# Editing a nanobody against a Rubritalea phosphopantetheine attachment site protein

The surface covered by this nanobody was mostly helical, a patch of exposed hydrophobic side chains with a loop at one end and acidic residues along its edges. It belonged to a phosphopantetheine attachment site protein from Rubritalea, and the sequence used may be only one domain of that protein. Nothing here was measured: the structures were predicted, and every judgment of binding was inferred from them.

Target sequence: MKLDRAGDETRMLGMGLDGVELIMAVEEEFGVSLDDAEVASLRTPRDLTAVVWKKLEACHDREGEWTQERVRQVIRQIIREQLGVKDFSDDAEFVRDLGVD

Starting nanobody: EVQLQASGGGFVQPGGSLRLSCAASGATFNARVAGWFRQAPGKEREFVSAINLRDDDKHYYADSVKGRFTISRDNSKNTVYLQMNSLRAEDTATYYCAWRESARYRDRITYWGQGTQVTVSS

In silico complex, binder last:
Amino acid sequence: MKLDRAGDETRMLGMGLDGVELIMAVEEEFGVSLDDAEVASLRTPRDLTAVVWKKLEACHDREGEWTQERVRQVIRQIIREQLGVKDFSDDAEFVRDLGVD
Amino acid sequence: EVQLQASGGGFVQPGGSLRLSCAASGATFNARVAGWFRQAPGKEREFVSAINLRDDDKHYYADSVKGRFTISRDNSKNTVYLQMNSLRAEDTATYYCAWRESARYRDRITYWGQGTQVTVSS
Repeated sequence: MKLDRAGDETRMLGMGLDGVELIMAVEEEFGVSLDDAEVASLRTPRDLTAVVWKKLEACHDREGEWTQERVRQVIRQIIREQLGVKDFSDDAEFVRDLGVD
Repeated sequence: EVQLQASGGGFVQPGGSLRLSCAASGATFNARVAGWFRQAPGKEREFVSAINLRDDDKHYYADSVKGRFTISRDNSKNTVYLQMNSLRAEDTATYYCAWRESARYRDRITYWGQGTQVTVSS
């Protein structure tokens, strides 16, 4: 079953200002740009880490700047700061569990 | 206290253009992000576009409007704009601007404008 029921399951990261601000903070911190398709597929912190890591991995002129675990830790810190949550799983859903609107 | 005034809506034929404005006023205006949302009758409010007010090279668009709509701002007027080109019937909605002040997570307040009606019909 996919999350494509009317109204709420298609709002992956939450298309309110909370979601936009989270993406902005991530882009600023890592110096990457996330396109609309990438943003639309984000459901969890694990998804966000994977997308950011893929972007950094593809940047040959930045090789060695980041590790995947460091990316994960920084993303978790951004989420704590932006959403005010302290203790969450990498598999917590932004909309359902973390209240991203 | 921030107050938002949205304007520029109207009636237009498909393929036409409109420019919405959202002027902010108030004693404190330290906003971090501004954006546009829209709501058609019987539907939930949906995101249209946003601009990072601290770095206006960073713009965000819903996939449905990308390439047709352009968000911009004029810092001297505390105003954010939405240029809407190549309008389609499905763009018909009440458009709302929203500004989010720069604050800690728990203190962040979102201000909403009244809305301005955009109607695209033959």

Residues are numbered sequentially along each chain, with no antibody scheme applied. In the starting model, the binder's Val33, Phe37, Phe47, Ala50, Asn52 and Tyr60 covered the patch formed by target Met15, Gly16, Leu17, Val20 and Met24. From CDR3, Arg100 and Arg108 met the neighbouring acids, while framework Lys66 paired with target Asp36. Each variant was made from the running best, initially this starting design, and compared with it.

1. The edit was threonine 110 to aspartate, in CDR3, where the threonine had only grazed target Leu17. On the prediction, I'd call it neutral for binding. The pose shifted, but the aspartate still just brushed Leu17. This position probably lay too far toward the edge for the added charge to matter, and the edit was not kept.

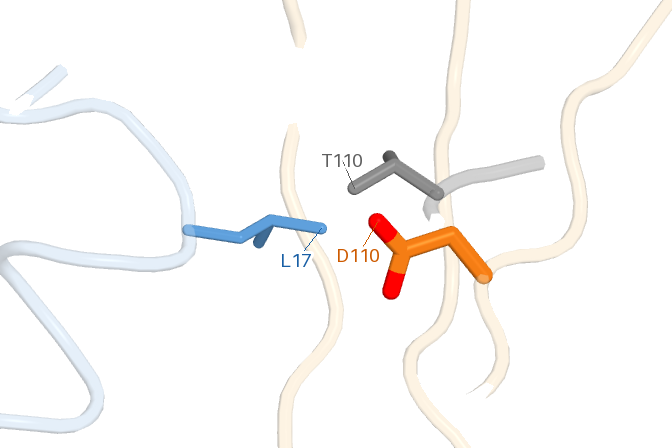
Threonine 110 to aspartate beside target Leu17, with the old side chain in gray, the new one in orange and the target's residues in blue. These views use one predicted model apiece and draw its polar contacts as dashes; the discussion ignores those that don't recur across predictions.

2. This variant combined arginine 32 to tyrosine in CDR1 with arginine 100 to tyrosine in CDR3. Arg32 had skimmed target Glu21, Met24, Ala25 and Gln82, whereas Arg100 had rested on target Leu17 and Glu21 and formed salt bridges with Asp18 and Glu21. With both tyrosines, the modelled binder appeared to bind less tightly. No reliable pose emerged, so there were no new contacts to read. Rigid rings may have fitted poorly where flexible chains had been, but neither edit could be blamed alone, and both were dropped.

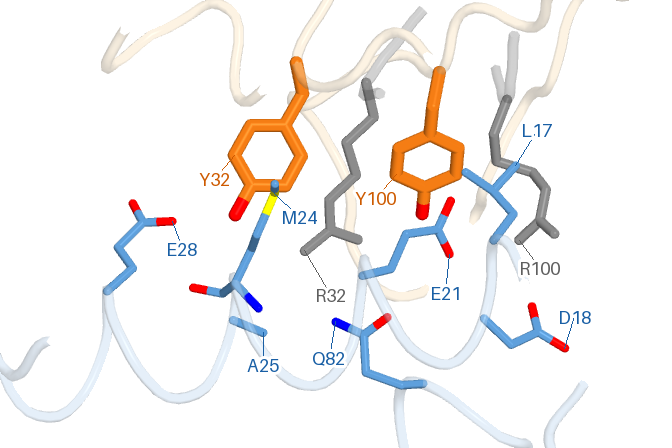
Arginines 32 and 100 to tyrosine, with target Leu17, Asp18, Glu21, Met24, Ala25, Glu28 and Gln82.

3. In CDR3, tyrosine 105 to alanine removed a ring that had leaned on target Gln82. The predicted call was no real change in binding. The alanine hardly reached target Glu81 and Gln82, and the binder moved. Its Lys58 gained a hydrogen bond to the backbone of target Leu34, and its Arg104 a salt bridge to target Glu81. Meanwhile, its Tyr60 lost the hydrogen bond to target Glu27, and its Lys66 no longer packed against target Asp36. The gains and losses plausibly cancelled, and the running best stood.

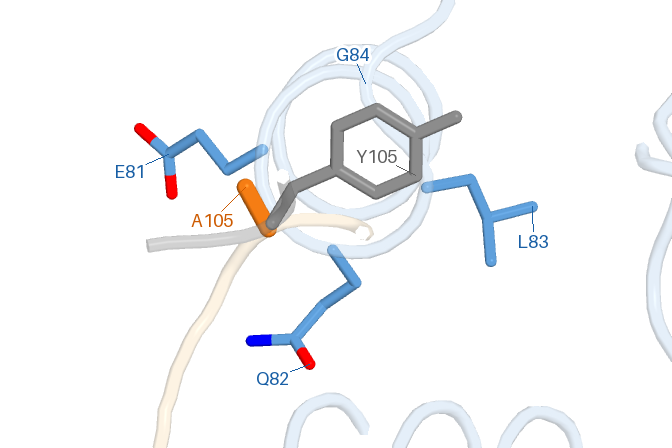
Tyrosine 105 to alanine near target Glu81, Gln82, Leu83 and Gly84.

4. Tyrosine 105 to phenylalanine took only the hydroxyl from that same ring beside target Gln82. Against the running best, predicted binding was a tie. The phenylalanine settled against target Leu83 and Gly84 instead, which suggested that the hydroxyl was dispensable and that the ring had no strongly preferred seat. The edit was not carried forward.

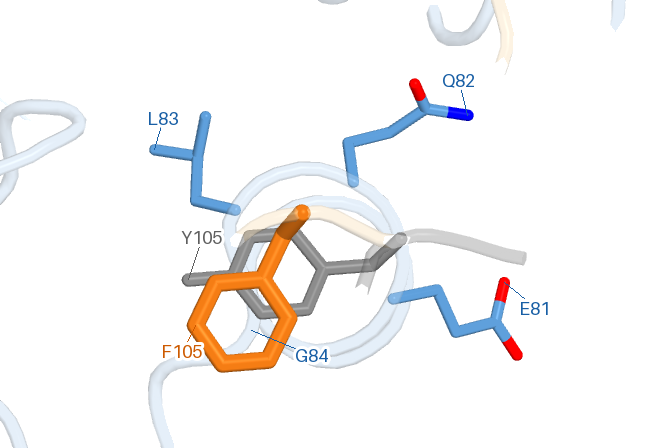
Tyrosine 105 to phenylalanine, with the target stretch from Glu81 to Gly84.

5. Arginine 32 to lysine kept the positive charge at a CDR1 position in faint contact with target Glu21, Met24, Ala25 and Gln82. The expected effect was binding that was neither stronger nor weaker. The lysine lay against target Met24, while binder Lys66 lost its packing with target Asp36 and binder Arg108 lost a hydrogen bond to target Gln82. One long basic side chain seemed able to stand in for the other. The running best kept its arginine.

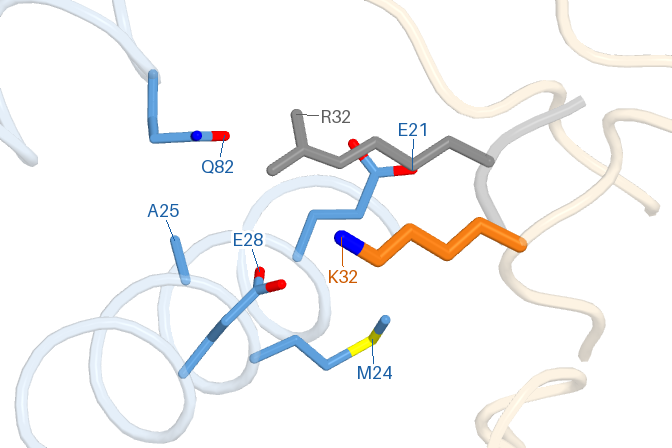
Arginine 32 to lysine among target Glu21, Met24, Ala25, Glu28 and Gln82.

6. Two CDR3 neighbours changed together, tyrosine 105 to methionine and arginine 106 to glutamine. The tyrosine had rested on target Gln82, and the arginine had just reached target Gly84. With these edits applied, computed binding was maintained. Met105 lay along target Glu81 and Gln82, and Gln106 found no lasting partner. Binder Lys58 gained a hydrogen bond to target Ser33, but binder Tyr60 came away from target Met24. It looked like an even exchange of contacts, and neither edit was kept.

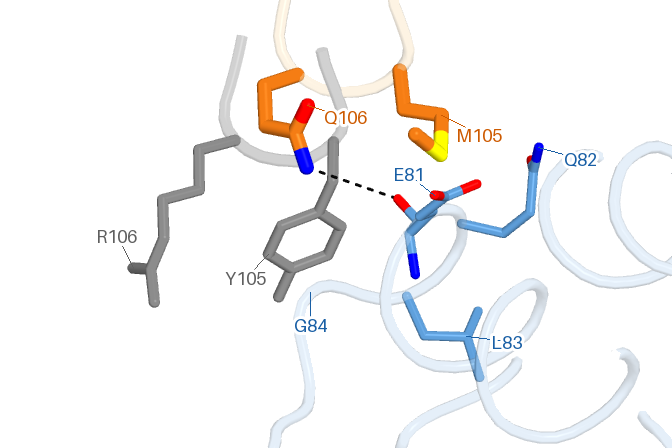
Tyrosine 105 to methionine and arginine 106 to glutamine, with target Glu81 through Gly84.

7. Alanine 98 to serine added a hydroxyl at the base of CDR3, where the alanine had lightly touched target Leu17. From the model, I'd call this neutral for binding. The serine touched Leu17 just as lightly, and binder Lys58 picked up a hydrogen bond to target Ser33. Serine was probably small enough to fit without contributing much, and the alanine stayed.

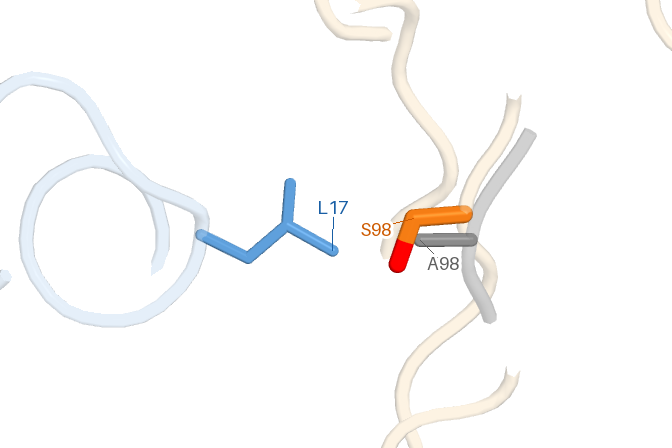
Alanine 98 to serine beside target Leu17.

8. Arginine 106 to lysine altered the CDR3 residue that had glanced off target Gly84. In the prediction, the binder appeared to bind about as tightly as before. The lysine made no persistent contact, although binder Arg104 gained a salt bridge with target Glu81. In this pose, side chain 106 seemed to bear little of the load. The edit was set aside.

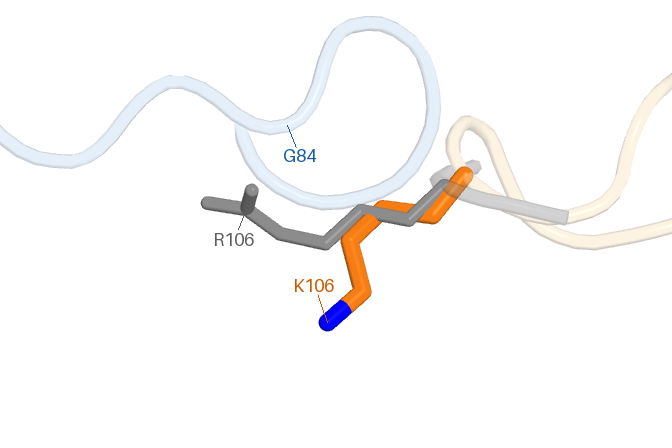
Arginine 106 to lysine near target Gly84.

9. This variant paired arginine 100 to valine with tyrosine 105 to asparagine. The arginine had spanned target Leu17, Asp18 and Glu21, and the tyrosine had met target Gln82. The predicted call was reduced binding. The binder could not be placed with confidence. Since position 105 had already tolerated quite different residues, I suspected that the short, branched valine lacked the reach needed at 100, though the pair did not isolate it. Both edits were discarded.

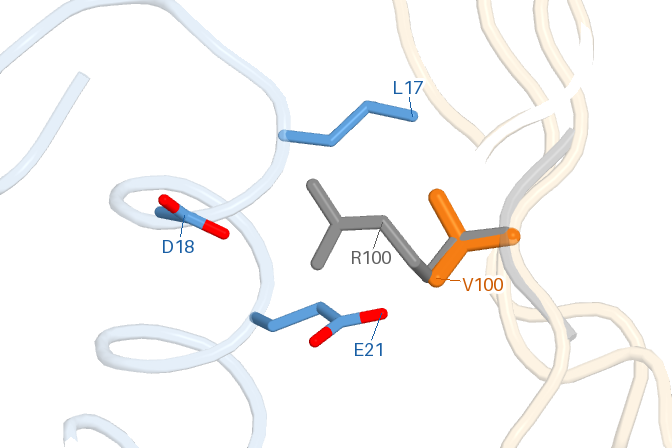
Arginine 100 to valine, with the variant laid onto the earlier design's pose beside target Leu17, Asp18 and Glu21.

10. Arginine 100 to lysine came alone, replacing the side chain that had covered target Leu17 and formed salt bridges with Asp18 and Glu21. Set against the running best, it drew level in computed binding. The lysine lay on target Leu17 and Asp18 and kept the bridge to Asp18, but not the one to Glu21. That bridge was apparently expendable when a long, flexible chain still filled the site. The running best was unchanged.

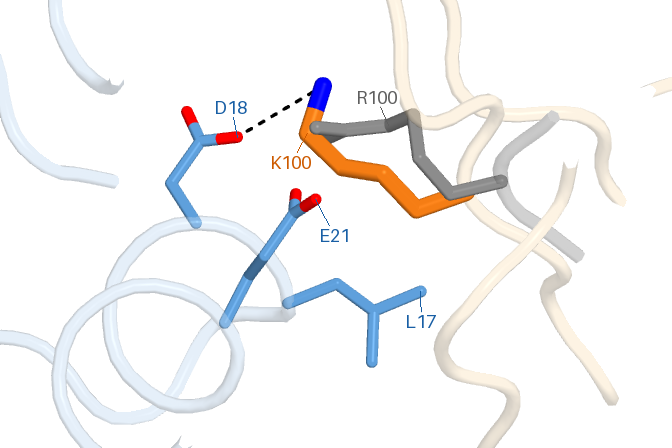
Arginine 100 to lysine, with target Leu17, Asp18 and Glu21.

11. The edits were tyrosine 105 to phenylalanine and arginine 108 to lysine, both in CDR3. Tyr105 had leaned on target Gln82, while Arg108 had paired with target Glu21 and hydrogen-bonded to the backbone and side chain of Gln82. The likely effect, as modelled, was neither stronger nor weaker binding. The pose moved, leaving Phe105 at the fringe of target Glu81. Lys108 lay against target Glu21 and preserved the salt bridge and a hydrogen bond to Gln82, and binder Lys58 bonded to target Ser33. Lysine seemed to reproduce most of the arginine's interactions, and neither edit was adopted.

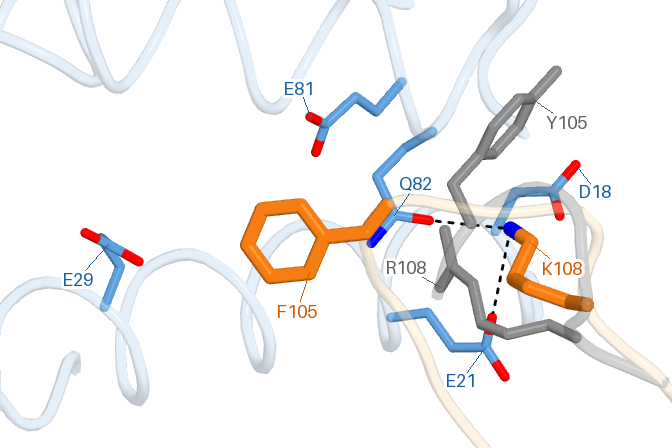
Tyrosine 105 to phenylalanine and arginine 108 to lysine, with the old binder laid onto the new pose near target Asp18, Glu21, Glu29, Glu81 and Gln82.

12. Alanine 50 to phenylalanine enlarged a CDR2 side chain whose methyl group had sat against target Val20. With this edit applied, binding was predicted to be reduced. The model gave no trustworthy pose. The simplest reading was that Val20 already filled the space, so that a ring would hold the two surfaces apart. The alanine was retained.

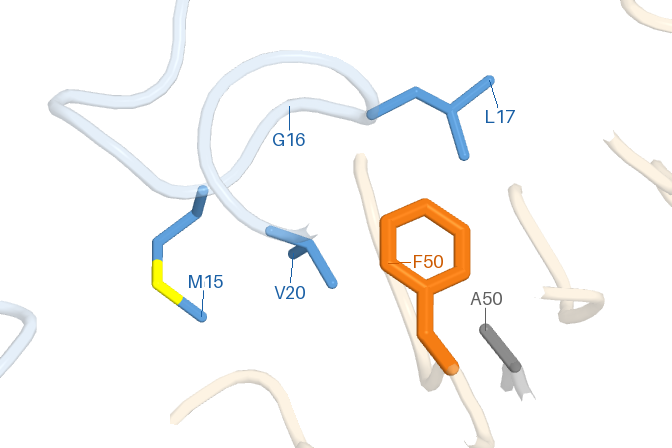
Alanine 50 to phenylalanine, with target Met15, Gly16, Leu17 and Val20.

13. Valine 33 to histidine changed a CDR1 residue nestled among target Leu17, Glu21 and Met24. Going by the prediction, I'd call it a loser for binding. No dependable arrangement of the complex was found. Histidine is larger and more polar than valine, and it probably suited this close, largely hydrophobic contact poorly. The valine stayed.

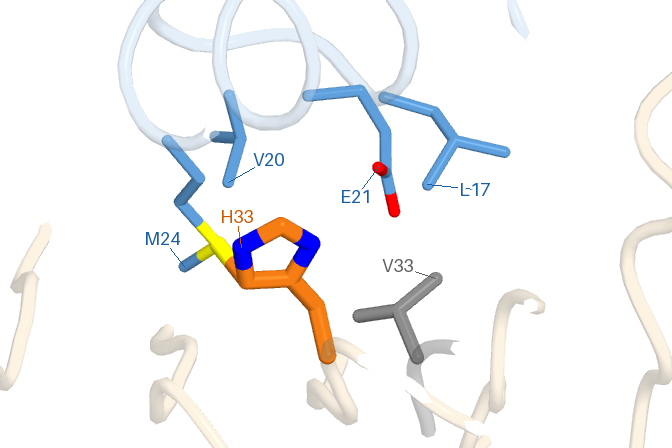
Valine 33 to histidine among target Leu17, Val20, Glu21 and Met24.

14. This variant joined tyrosine 105 to isoleucine with arginine 108 to alanine. The tyrosine had rested on target Gln82, and the arginine had held target Glu21 by a salt bridge and Gln82 by hydrogen bonds. With the pair, the modelled binder appeared to bind far more tightly. In a shifted pose, Ile105 fitted against target Asp18, Gln82 and Leu83 and made a backbone-to-backbone hydrogen bond with Gln82, while Ala108 had no stable contact. Binder Arg32 now paired with target Glu21, and binder Phe37 reached target Met15. Binder Val33 traded target Glu21 for Val20, which binder Phe47 released. Trimming the arginine may have let the loop reseat around the isoleucine, but neither edit was tried alone, so the credit went to the pair. This became the running best.

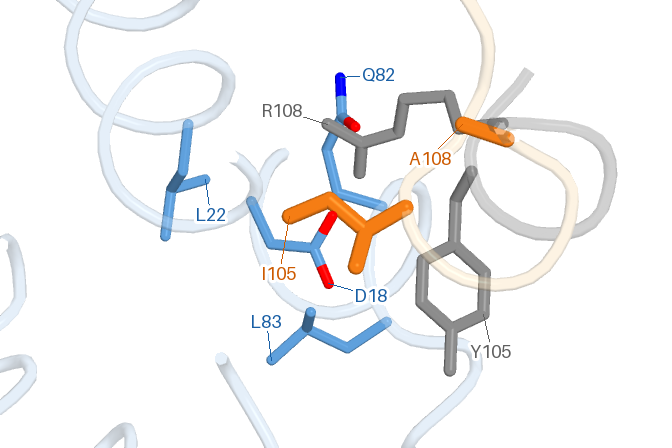
Tyrosine 105 to isoleucine and arginine 108 to alanine, with the old binder laid onto the new pose beside target Asp18, Leu22, Gln82 and Leu83.

15. Alanine 103 to glycine removed a methyl group from a CDR3 residue that had scarcely touched target Glu21 and Gln82. The predicted call was enhanced binding. The glycine's own contacts were equally faint, and the changes lay elsewhere. Binder Arg106 settled on target Gln82 and hydrogen-bonded to the backbone of Glu81, and binder Lys58 formed a salt bridge with target Glu27, although binder Phe47 lost a backbone hydrogen bond with target Gly14. Glycine allows backbone angles that alanine disfavours, which may have eased the loop into place. The edit joined Ile105 and Ala108 in the running best.

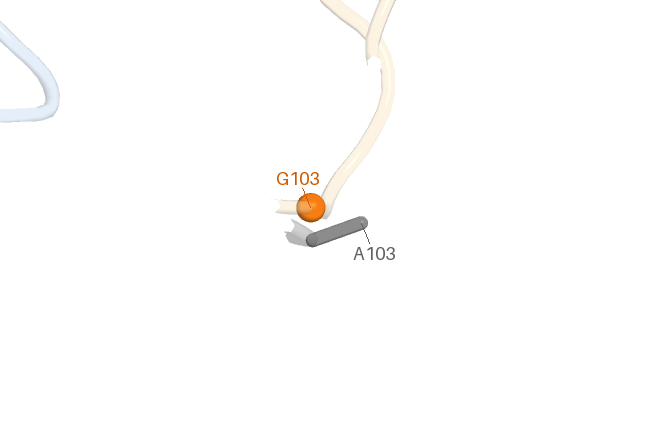
Alanine 103 to glycine, with no target residue close enough to be drawn.

16. Arginine 100 to methionine put an uncharged chain where the arginine had lain on target Leu17 and Glu21 and made salt bridges with Asp18 and Glu21. Against the running best, the advantage in predicted binding went to the variant. Met100 packed across target Leu17, Asp18 and Glu21. Binder Ile105 extended its contacts to target Glu21 and Leu22, and binder Phe47 recovered its backbone bond with target Gly14, while binder Arg104 left target Gln82. I inferred that length and flexibility mattered more here than charge, perhaps because the salt bridges did little to repay the cost of stripping water from an arginine. The methionine was carried forward.

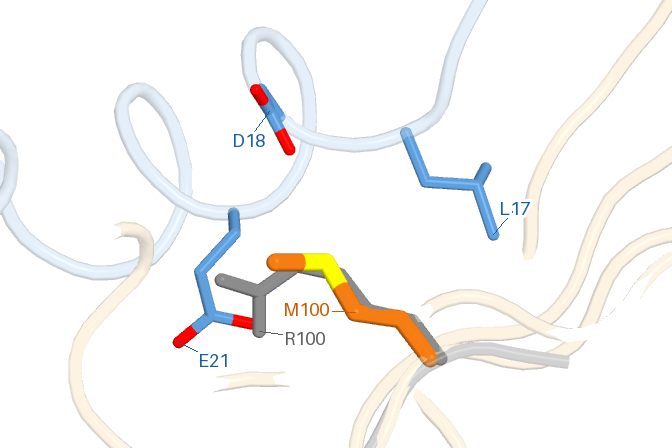
Arginine 100 to methionine beside target Leu17, Asp18 and Glu21.

17. Two CDR1 edits came together, arginine 32 to phenylalanine and glycine 35 to histidine. By then Arg32 formed salt bridges with target Glu21 and Glu28, and Gly35 sat just within reach of target Leu17. The expected effect was much weaker binding. The prediction settled on no credible pose. Loss of the charge pairs could have been responsible, as could crowding near Leu17 from a ring where there had been no side chain, and the variant could not separate the two. Neither edit was kept.

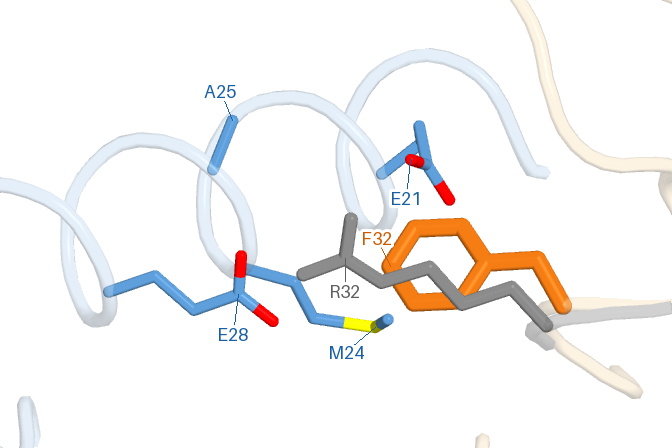
Arginine 32 to phenylalanine, with the variant laid onto the earlier design's pose near target Glu21, Met24, Ala25 and Glu28.

18. Glycine 103 to leucine added a branched hydrophobic side chain where CDR3 had only skirted target Glu21 and Gln82. With this edit applied, computed binding was greatly reduced. The pose was too uncertain for contacts to explain the result. Still, glycine had outperformed alanine here as well, which pointed to a loop needing either backbone freedom or empty space at this position. The glycine remained.

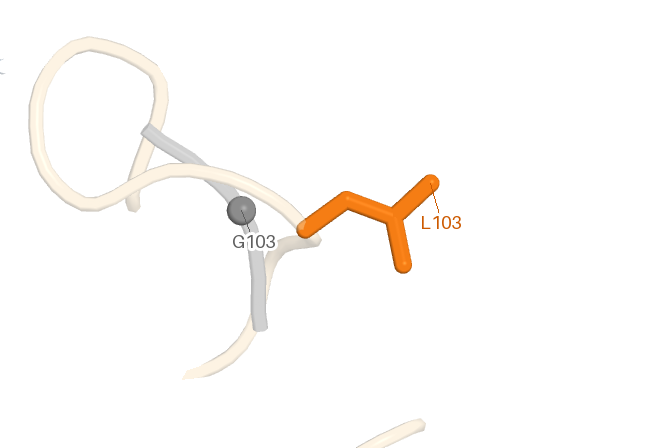
Glycine 103 to leucine, with the variant laid onto the earlier design's pose and no target residue near enough to be drawn.

19. This variant combined asparagine 52 to tryptophan in CDR2 with isoleucine 105 to aspartate in CDR3. Asn52 had rested on target Met24, while Ile105 had sat among target Asp18, Glu21, Leu22, Gln82 and Leu83, its backbone hydrogen-bonded to Gln82. I'd call the pair a predicted loser for binding. The pose shifted, and although Trp52 spread over target Met24, Ala25 and Glu28, Asp105 kept no consistent hold on the target. Among other rearrangements, binder Arg32 lost its bridge to target Glu28 and bonded to the backbone of Gln82, and binder Phe47 replaced Val33 against target Val20. Repulsion of the aspartate by target Asp18 and Glu21 seemed a likely cause, though the tryptophan may have contributed. Both edits were dropped.

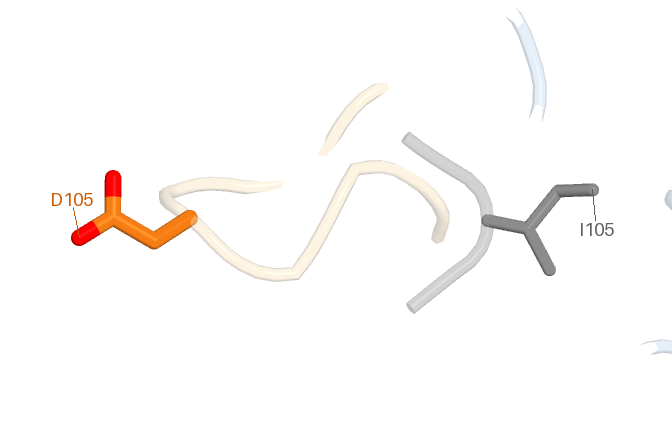
Isoleucine 105 to aspartate, with the old binder laid onto the new pose and no target residue close enough to be drawn.

The best design overall was variant 16, which was predicted to bind far better than the start and had a confidently modelled interface. It carried arginine 100 to methionine, alanine 103 to glycine, tyrosine 105 to isoleucine and arginine 108 to alanine, all in CDR3.

Final nanobody: EVQLQASGGGFVQPGGSLRLSCAASGATFNARVAGWFRQAPGKEREFVSAINLRDDDKHYYADSVKGRFTISRDNSKNTVYLQMNSLRAEDTATYYCAWMESGRIRDAITYWGQGTQVTVSS

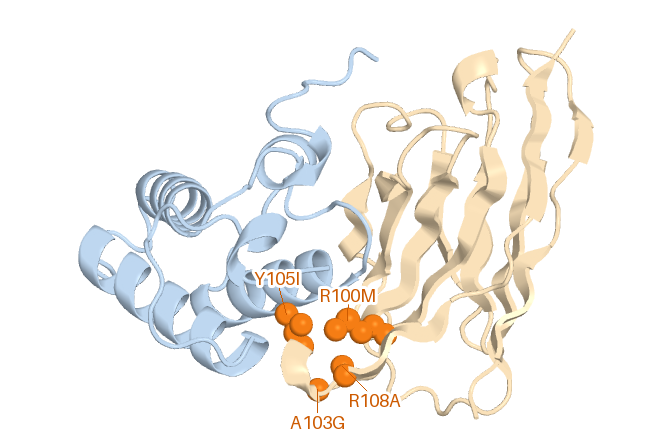
The whole final complex, with the target in pale blue, the binder in pale orange and the side chains that differ from the start as orange spheres.

For all this target's acidity, the predictions favoured hydrophobic packing at the centre of the site. The binder's Val33, Phe37, Ala50 and Tyr60 carried much of the contact with target Leu17, Val20 and Met24, and compact nonpolar side chains were preferred at 33 and 50. Position 100 suited a long, flexible chain over target Leu17, Asp18 and Glu21, with methionine doing best. Isoleucine at 105, introduced together with alanine at 108, linked that helix to target Gln82 and Leu83, and glycine was favoured at 103 despite hardly meeting the target.

Polar contacts surrounded this core in the final model. Binder Arg32 paired with target Glu21 and Glu28, binder Lys66 paired with target Asp36, and the binder's backbone at 47, 105 and 106 hydrogen-bonded to the target's. The predictions favoured keeping a long basic residue at 32 and avoiding rings at 33 and 50 or bulk at 103. Less certainly, because these edits came in pairs, they also argued against an aromatic residue at 32, histidine at 35, tryptophan at 52, tyrosine or valine at 100, and an acid at 105.